The target is a neurocalcin-like protein from Bilateria, a member of the EF-hand family of calcium sensors. Its binding site is a long, largely hydrophobic groove between helices, bordered by charged residues and a polar loop. The binder is a 66-residue, three-helix miniprotein whose first helix lies along the groove.

Target sequence: MGKQSSKLKPETLEDLKTQTNFSDAELLEWYKGFLFECPTGELSVEEFRNIYRKLFPHGNAEKFAEHVFRAFDENRDGKLDFREFMCAVGITSRGTVETKAKLAFRIYDLDKDGYITEHEMTEILKAMYKMTRESHKGGLSAEEKTKEIFMKMDKNQDGNLSMQEFIKGVQTDVSILRLLTSASNTG

Starting binder sequence: GRRRRSPRARFRFDMKELAVELFAILKLFLDRPAQERLVRAFVDMLREDDDEENRRLLRRLRRIAQ

Co-folded model of the target and the binder:
């Protein structure tokens, strides 16, 4: 197994500063941690799944982790390099409401065709349900919740949610909008 | 201020934080019982280690769960 250089390339550092609003010092610290965990310089889907499985030992977070990884893996090579990893981290910690909603859309859009089908949304909900050891009781099934969401958001009733419909739906939900706009306190 | 961390401890915390922030984004699509179950799982995750960073993230999680 090969080893990646301990030095972050200057062009990658400058690109990430622009994309993420992290400082030089922050990015270099993150890079050291990334390389310590991923000496090859790349995080595999298997490693990502294993990390989340260990974080949620009382359920099965592997399927959810796979879907998240796929959304981060822009070039679809089954590996996340440092740039891809940090861009995703930057969105989750410092992104706008719009960029966070776009990330959520990418998680739901399994085949990356620019639309979310009911099947795709149902699969993601099921994966989230599996993260806990508790069986799903006393609430909507993943299928029922999906139908509820589509009734609210699928304006043209074609069984697919476009990026535009999804983002608008998120922006019109007062509880989510409040949470996302007030959540940028990281210290 | 924030405590100094080893590269390994920093990366593990970052992965926990990523999971919590993804939940904040995705909870809109979960009914209340599902949200409550996931919150319990996140609380268990964050209470495995007792440090300042995990306590701050736990406070963030509680705001998300309101």
């Amino acid at each position: 197994m090969g080893k990646q250089s301990s030095k972050l390339k200057p062009e990658t550092l400058e690109d990430l500063k622009t994309q993420t609003n992290f400082s030089d010092a922050e990015l270099l610290e993150w890079y050291k941690g990334f390389l310590f965990e991923c000496p090859t310089g790349e995080l595999s889907v298997e490693e990502f799944r294993n990390i989340y499985r260990k974080l949620f030992p009382h359920g099965n977070a592997e399927k959810f982790a796979e879907h998240v990884f796929r959304a981060f893996d822009e070039n679809r090579d089954g590996k996340l390099d440092f740039r891809e990893f940090m861009c995703a981290v930057g969105i989750t910690s410092r992104g706008t409401v719009e960029t966070k909603a776009k990330l959520a859309f990418r998680i739901y859009d399994l085949d990356k065709d620019g639309y979310i089908t009911e099947h795709e949304m149902t699969e993601i909900l099921k994966a989230m349900y599996k993260m806990t050891r508790e069986s799903h009781k006393g609430g909507l099934s993943a299928e029922e919740k999906t139908k509820e969401i589509f009734m609210k958001m699928d304006k043209n009733q074609d069984g697919n949610l476009s990026m535009q419909e999804f983002i608008k739906g998120v922006q019109t939900d007062v509880s989510i909008l409040r949470l996302l706009t007030s959540a940028s306190n990281t210290g | 201020g924030r405590r100094r961390r080893s590269p390994r401890a920093r990366f593990r915390f970052d992965m926990k934080e990523l999971a919590v922030e993804l939940f904040a984004i995705l909870k809109l699509f979960l009914d209340r019982p599902a949200q409550e179950r996931l919150v319990r799982a996140f609380v268990d995750m964050l209470r495995e280690d007792d440090d300042e960073e995990n306590r701050r993230l736990l406070r963030r999680l509680r705001r998300i769960a309101q």

All structures and effects on binding described here come from computation, not experiment. Each mutant is made from the best design so far, and mutations always refer to the binder.

The first mutant combines L26I and F29Y. Binder L26 sits among target F64, A104, Y108 and M128, while F29, in the following loop, contacts target Y108, M121, I149, M153 and F166. If the binder takes on both mutations, its engagement with the target is predicted to be severely impaired. No reliable pose emerges. A branch near the backbone or a buried hydroxyl could each disturb these hydrophobic pockets.

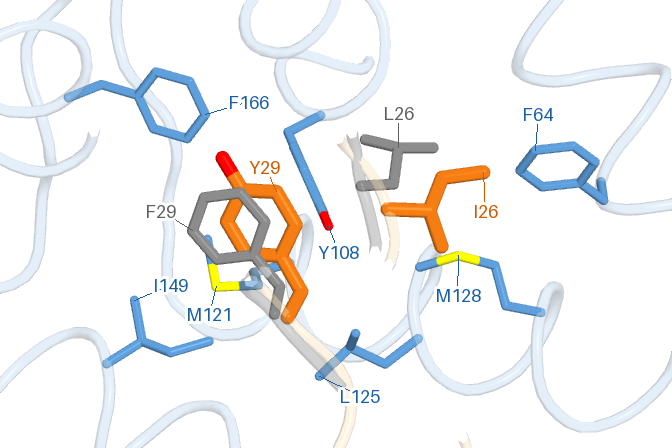
F29Y and L26I overlaid on the earlier design's pose near target F64, Y108, M128 and F166, with old side chains gray, new ones orange and target residues blue. Here and below, any dashes link polar atoms that lie close in one sampled model; the text follows the consensus of the predictions, so the two can differ.

L22Y and F29L alter a leucine touching target V68 and T92 and the same loop phenylalanine. Introducing them sharply lowers predicted affinity. Y22 shifts to target F72, L103 and I107, while L29 retains Y108 and I149 but loses M121, M153 and F166. One pocket may be crowded and the other underfilled.

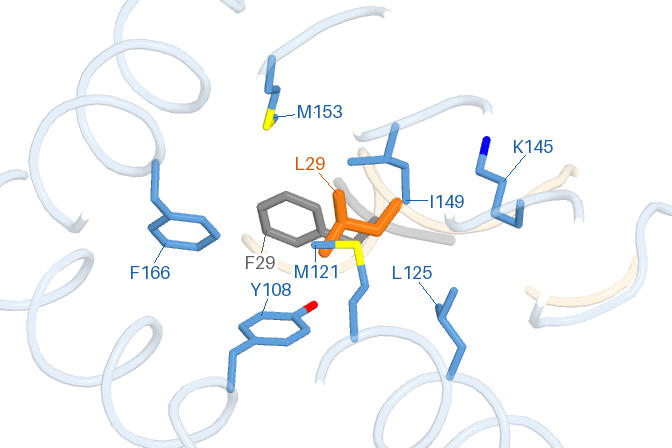
F29L with target Y108, M121, I149, M153 and F166.

Next come R10K, F42I and I64V. Binder R10 grazes target E29 and W30, F42 rests on target F56, and I64 meets target L179. Together, the mutations greatly impair modelled binding. K10 contacts E29, I42 keeps F56, V64 recedes from L179, and binder R40 loses its salt bridge to target E134. These modest changes do not readily explain so large a loss.

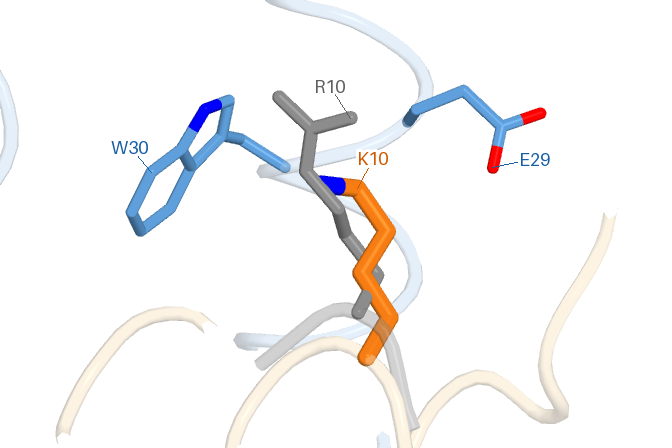
R10K beside target E29 and W30.

R8A, A19W and L22Y all fall in the first helix. Binder R8 touches target F36 and forms a salt bridge with E37, A19 faces target Y52 and F56, and L22 meets V68 and T92. Against the best design so far, this mutant likely loses on binding. The salt bridge disappears, W19 adds target L55, and Y22 trades V68 for L103. The large rings may displace the helix, since binder M15 also loses target Y52.

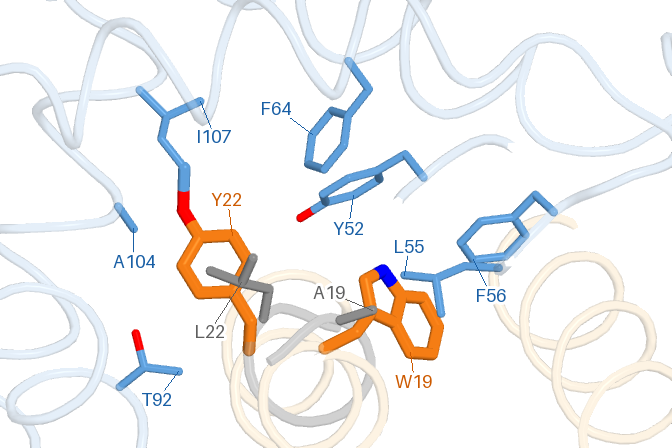
L22Y and A19W among target Y52, L55, F56, T92 and I107.

D14L and L18N replace an aspartate against target W30 and a leucine against target F72 and T92. The pair is likely beneficial for binding. L14 extends to target M86 and V89 while keeping W30, and N18 forms a hydrogen bond to T92. Leucine plausibly suits that greasy patch better than a charge, and asparagine finds a polar partner, though their contributions cannot be separated. Both mutations are carried forward.

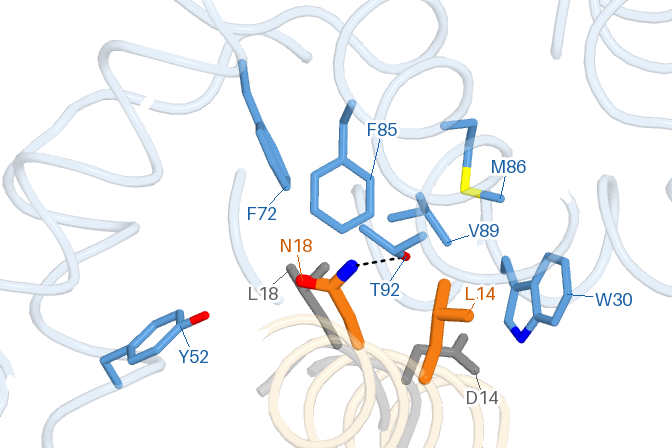
L18N and D14L with target W30, F72, M86, V89 and T92.

L26Y and A34E change the leucine in the target's F64 and Y108 pocket and an alanine against target Y129. Next to the best design so far, this mutant is predicted to bind far worse. Y26 adds target I107 and E34 forms a hydrogen bond to H136, but binder P33 loses target G138 and G139. The tyrosine hydroxyl may be costly to bury, or the glutamate may unsettle contacts with the target's loop.

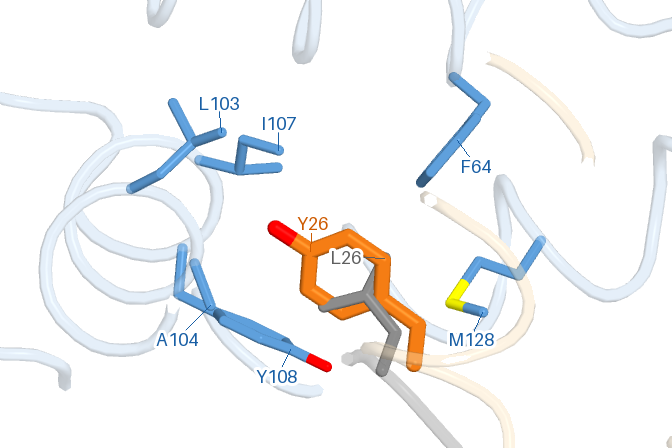
L26Y among target F64, A104, I107, Y108 and M128.

The next mutant carries R8Y, F11L and A34S. Binder R8 touches target F36, F11 nestles among target G33, F34, E37 and F85, and A34 meets target Y129. With these mutations, engagement will likely be much weaker. Y8 and S34 keep their partners, but L11 loses G33 and binder L14 loses target M86. Leucine may fill the space less well than the flat phenyl ring.

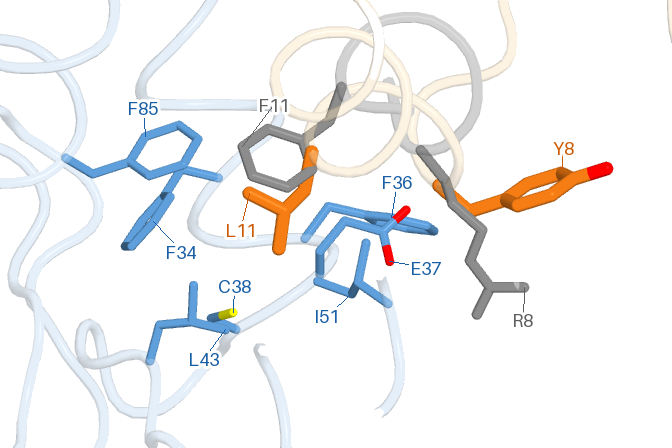
F11L and R8Y near target F34, F36, E37 and F85.

R10N and L38V replace an arginine against target E29 and a second-helix leucine against target M131 and T132. Introducing them lowers predicted affinity. N10 only brushes E29, and V38 contacts target M128 in place of the leucine's partners. Binder R37 also loses its hydrogen bond to the backbone of target K137, suggesting that the shorter valine lets the helix settle differently.

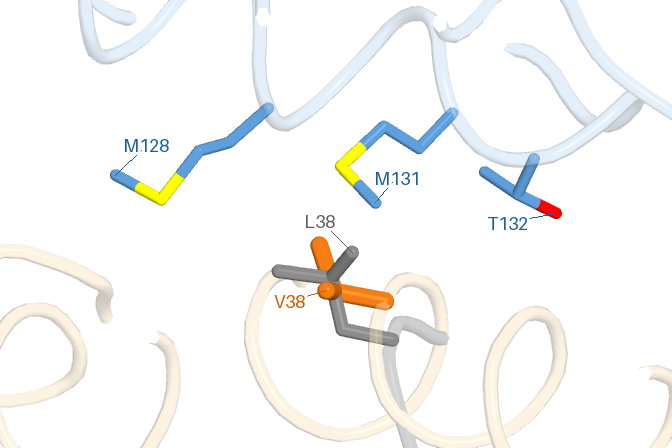
L38V with target M128, M131 and T132.

D31N and R40N each remove a charge. Binder D31 forms a hydrogen bond to the backbone of target L140, and R40 pairs with target E134. In this binder, the mutations impair computed binding. N31 keeps the backbone bond and adds one to target Y129, while N40 has no lasting partner. Either lost charge might matter, but the contacts do not settle the cause.

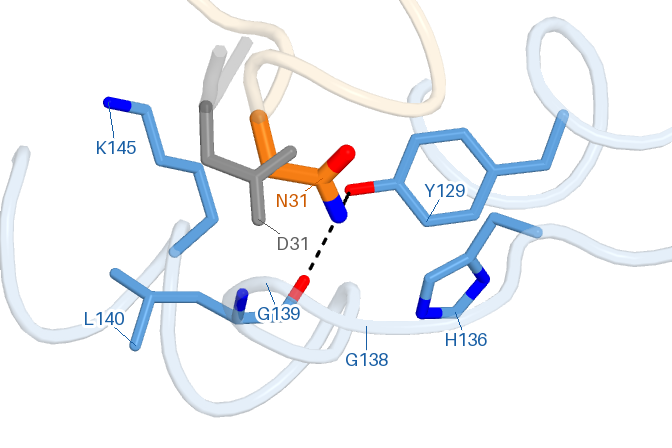
D31N beside target Y129, G139 and L140.

L26V and L30Y alter the pocket leucine and a loop leucine, both touching target M128. Against the best design so far, they likely lose by a wide margin. Y30 keeps M128, but V26 scarcely reaches it and gives up target F64, A104 and Y108. Valine appears too short for this pocket. Binder F29 also loses target M153.

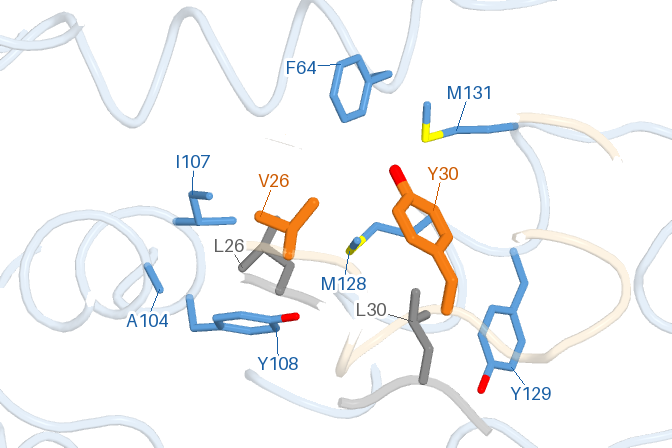
L26V and L30Y with target F64, A104, Y108, M128 and Y129.

R37K comes with R63I. Binder R37 lies along target T132, E134 and H136, with hydrogen bonds to H136 and the K137 backbone, while R63 skims target L179 and A183. The pair is likely neutral for binding and is not kept. K37 covers the same surface and bonds to the E134 backbone instead, and I63 stays peripheral. The target's loop seems to accept either long, positive side chain.

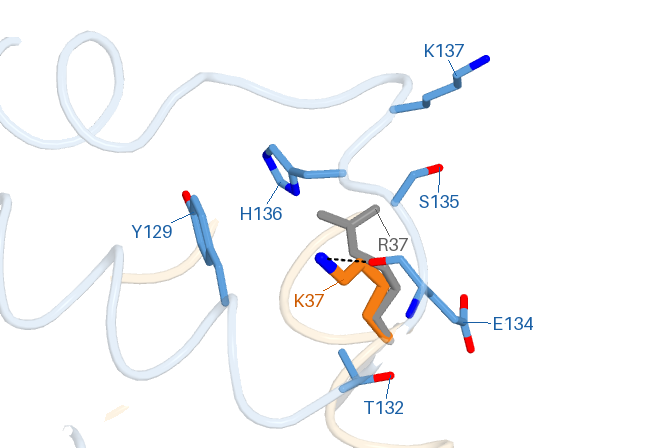
R37K along target T132, E134, H136 and K137.

P7Q, A19P and L22R replace residues touching target K32, F56, and V68 with T92, respectively. This mutant is expected to bind far worse than the best design so far. It cannot be placed reliably on the target. Proline in mid-helix removes a backbone hydrogen bond, and arginine brings charge into a hydrophobic groove, so either could be responsible.

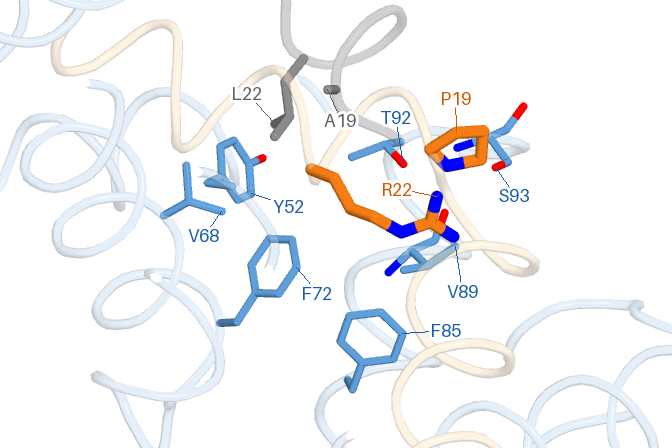
L22R and A19P overlaid on the earlier design's pose near target Y52, V68, F72 and T92.

P7G, L14F and L22F follow. Binder P7 meets target K32, L14 covers target W30, M86 and V89, and L22 contacts target V68 and T92. If the binder takes on all three, engagement will likely be severely impaired. G7 makes only glancing contact, while F14 and F22 spread to new neighbors, both reaching target F72. Binder M15 loses target F85. The rings may crowd the groove, showing that more contact need not mean a better fit.

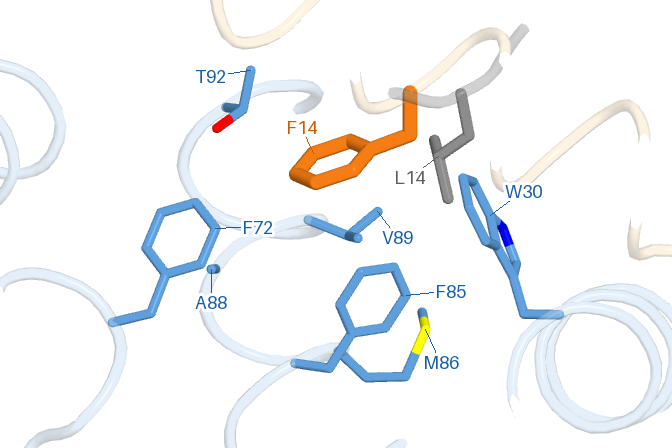
L14F among target W30, F72, F85, V89 and T92.

R12L, L14I and R40M change an arginine near the like charge of target K54, the leucine on the W30 patch, and the arginine paired with target E134. Introducing them leaves predicted affinity about the same, and they are not kept. L12 grazes target E37 and I51, I14 contacts W30, F85 and V89, and M40 has no stable partner. Isoleucine appears acceptable and the salt bridge dispensable, although relief of charge repulsion could mask a loss.

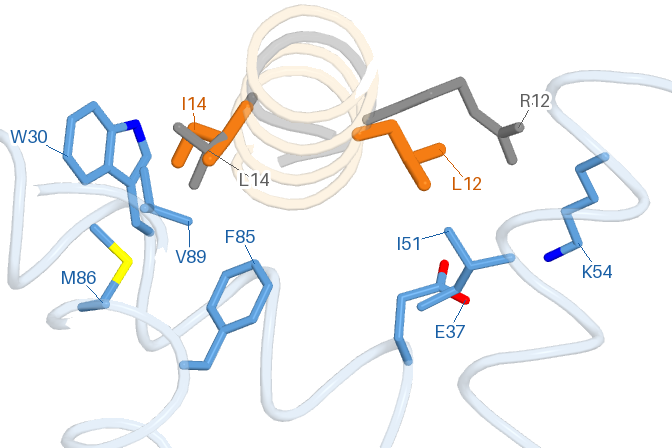
L14I and R12L with target W30, E37, I51, K54 and V89.

Another mutant combines R12M, L26F and L28P. Binder R12 lies near target K54, L26 contacts target F64, A104, Y108 and M128, and loop residue L28 touches target V170, D173 and I176. Together, the mutations improve predicted binding. M12 lies against target E37, I51 and K54 without the repulsion, F26 adds target I107, and P28 meets I176 and L179. Phenylalanine may fill the pocket without tyrosine's hydroxyl, and proline may stiffen the loop. No single mutation can be credited, and all three are carried forward.

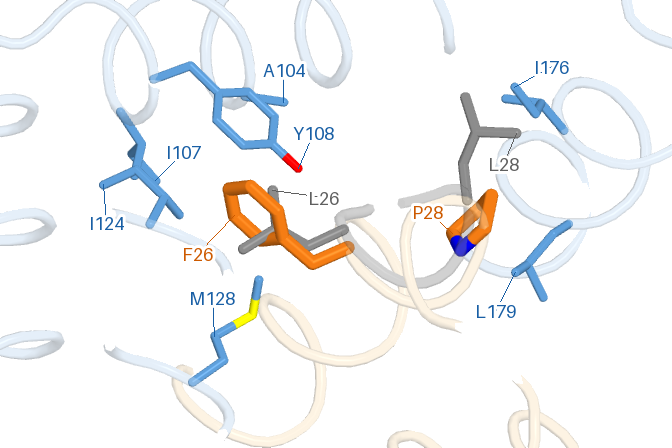
L26F and L28P with target I107, Y108, M128, I176 and L179.

R10E and A41P replace an arginine against target E29 and an alanine against target F56. Against the best design so far, they likely tie on binding, so neither is retained. E10 still touches E29 despite their like charges, and P41 adds target T132. A positive charge at binder position 10 thus seems unnecessary.

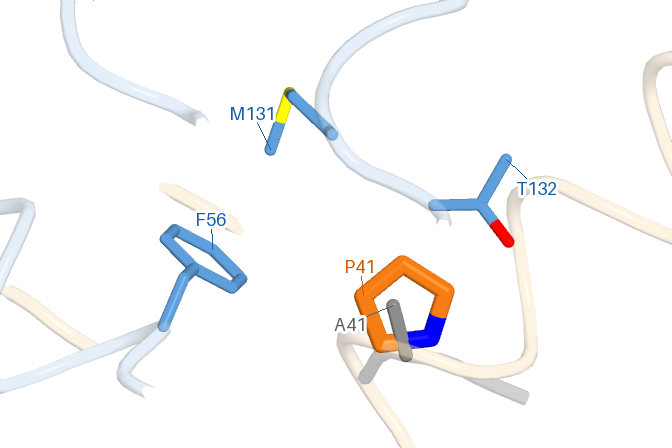
A41P near target F56, M131 and T132.

A41P returns with A9G and R47S. Binder A41 touches target F56, whereas A9 and R47 have no persistent target contacts. The combination is likely neutral for binding and is set aside. P41 again gains target T132, while G9 and S47 remain uninvolved. Binder R40 loses target E134, further suggesting that this salt bridge contributes little.

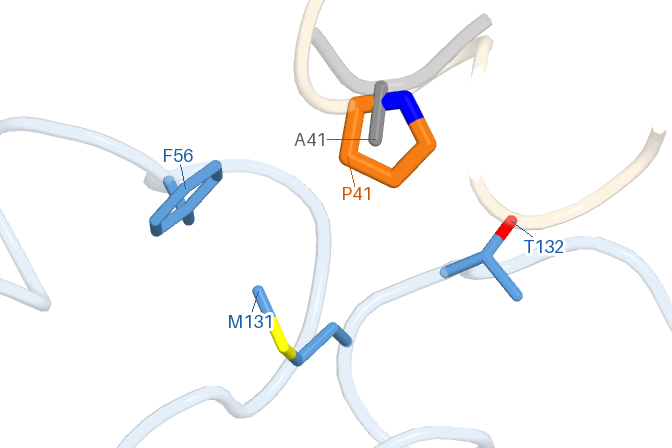
A41P, in the mutant with A9G and R47S, beside target F56, M131 and T132.

F11H, L22W and F26V alter the ring beside target F34 and F85, the leucine against target V68 and T92, and the ring in the target's F64 and Y108 pocket. Next to the best design so far, this mutant is predicted to bind far worse. H11 keeps its neighbors but is more polar, W22 adds target F72, L103 and I107, and V26 retains only target M128. An underfilled pocket and extra bulk at position 22 are again plausible causes.

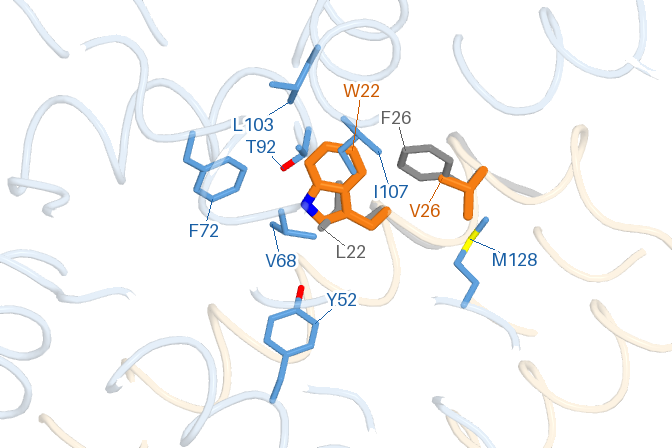
L22W and F26V among target V68, F72, T92, I107 and M128.

The best design overall carries R12M, D14L, L18N, L26F and L28P. It has a confidently modelled interface and is predicted to bind far better than the starting binder.

Final binder sequence: GRRRRSPRARFMFLMKENAVELFAIFKPFLDRPAQERLVRAFVDMLREDDDEENRRLLRRLRRIAQ

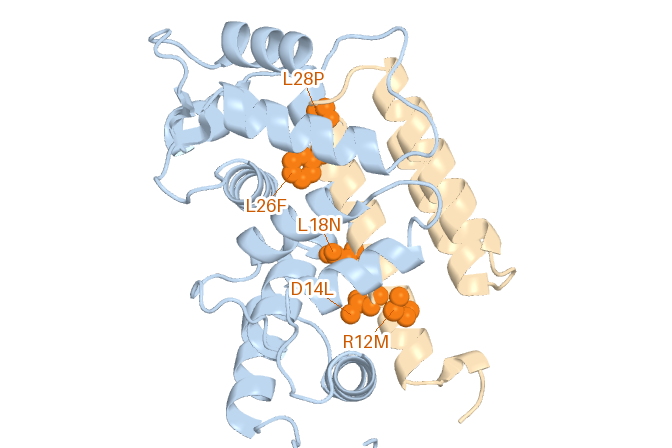
The final complex, with the target pale blue, the binder pale orange and side chains that differ from the start as orange spheres.

For this target, the predictions favor a well-fitted hydrophobic stripe along the binder's first helix and following loop, with the caveat that every mutation was assessed alongside others. Phenylalanine suits binder position 11 beside target F34 and F85, position 26 beside F64, I107 and Y108, and position 29 beside I149, M153 and F166. Leucine or isoleucine suits position 14 against target W30, and leucine suits position 22 against V68. The favored design also has methionine at 12 near target K54, methionine at 15 against F48, asparagine at 18 bonding to T92, a small residue at 19 and proline at 28.

Beyond the stripe, the predictions favor aspartate at binder position 31 and arginine or lysine at 37 for the target's polar loop, with leucine at 38 and phenylalanine at 42 against target M131 and F56, respectively. Binder positions 9, 10, 40, 41, 47 and 63 appear more forgiving. The choices to avoid are aromatic bulk at 14, 19 or 22, charge at 22, proline at 19, smaller or more polar residues at 11 or 29, and valine, isoleucine or tyrosine at 26.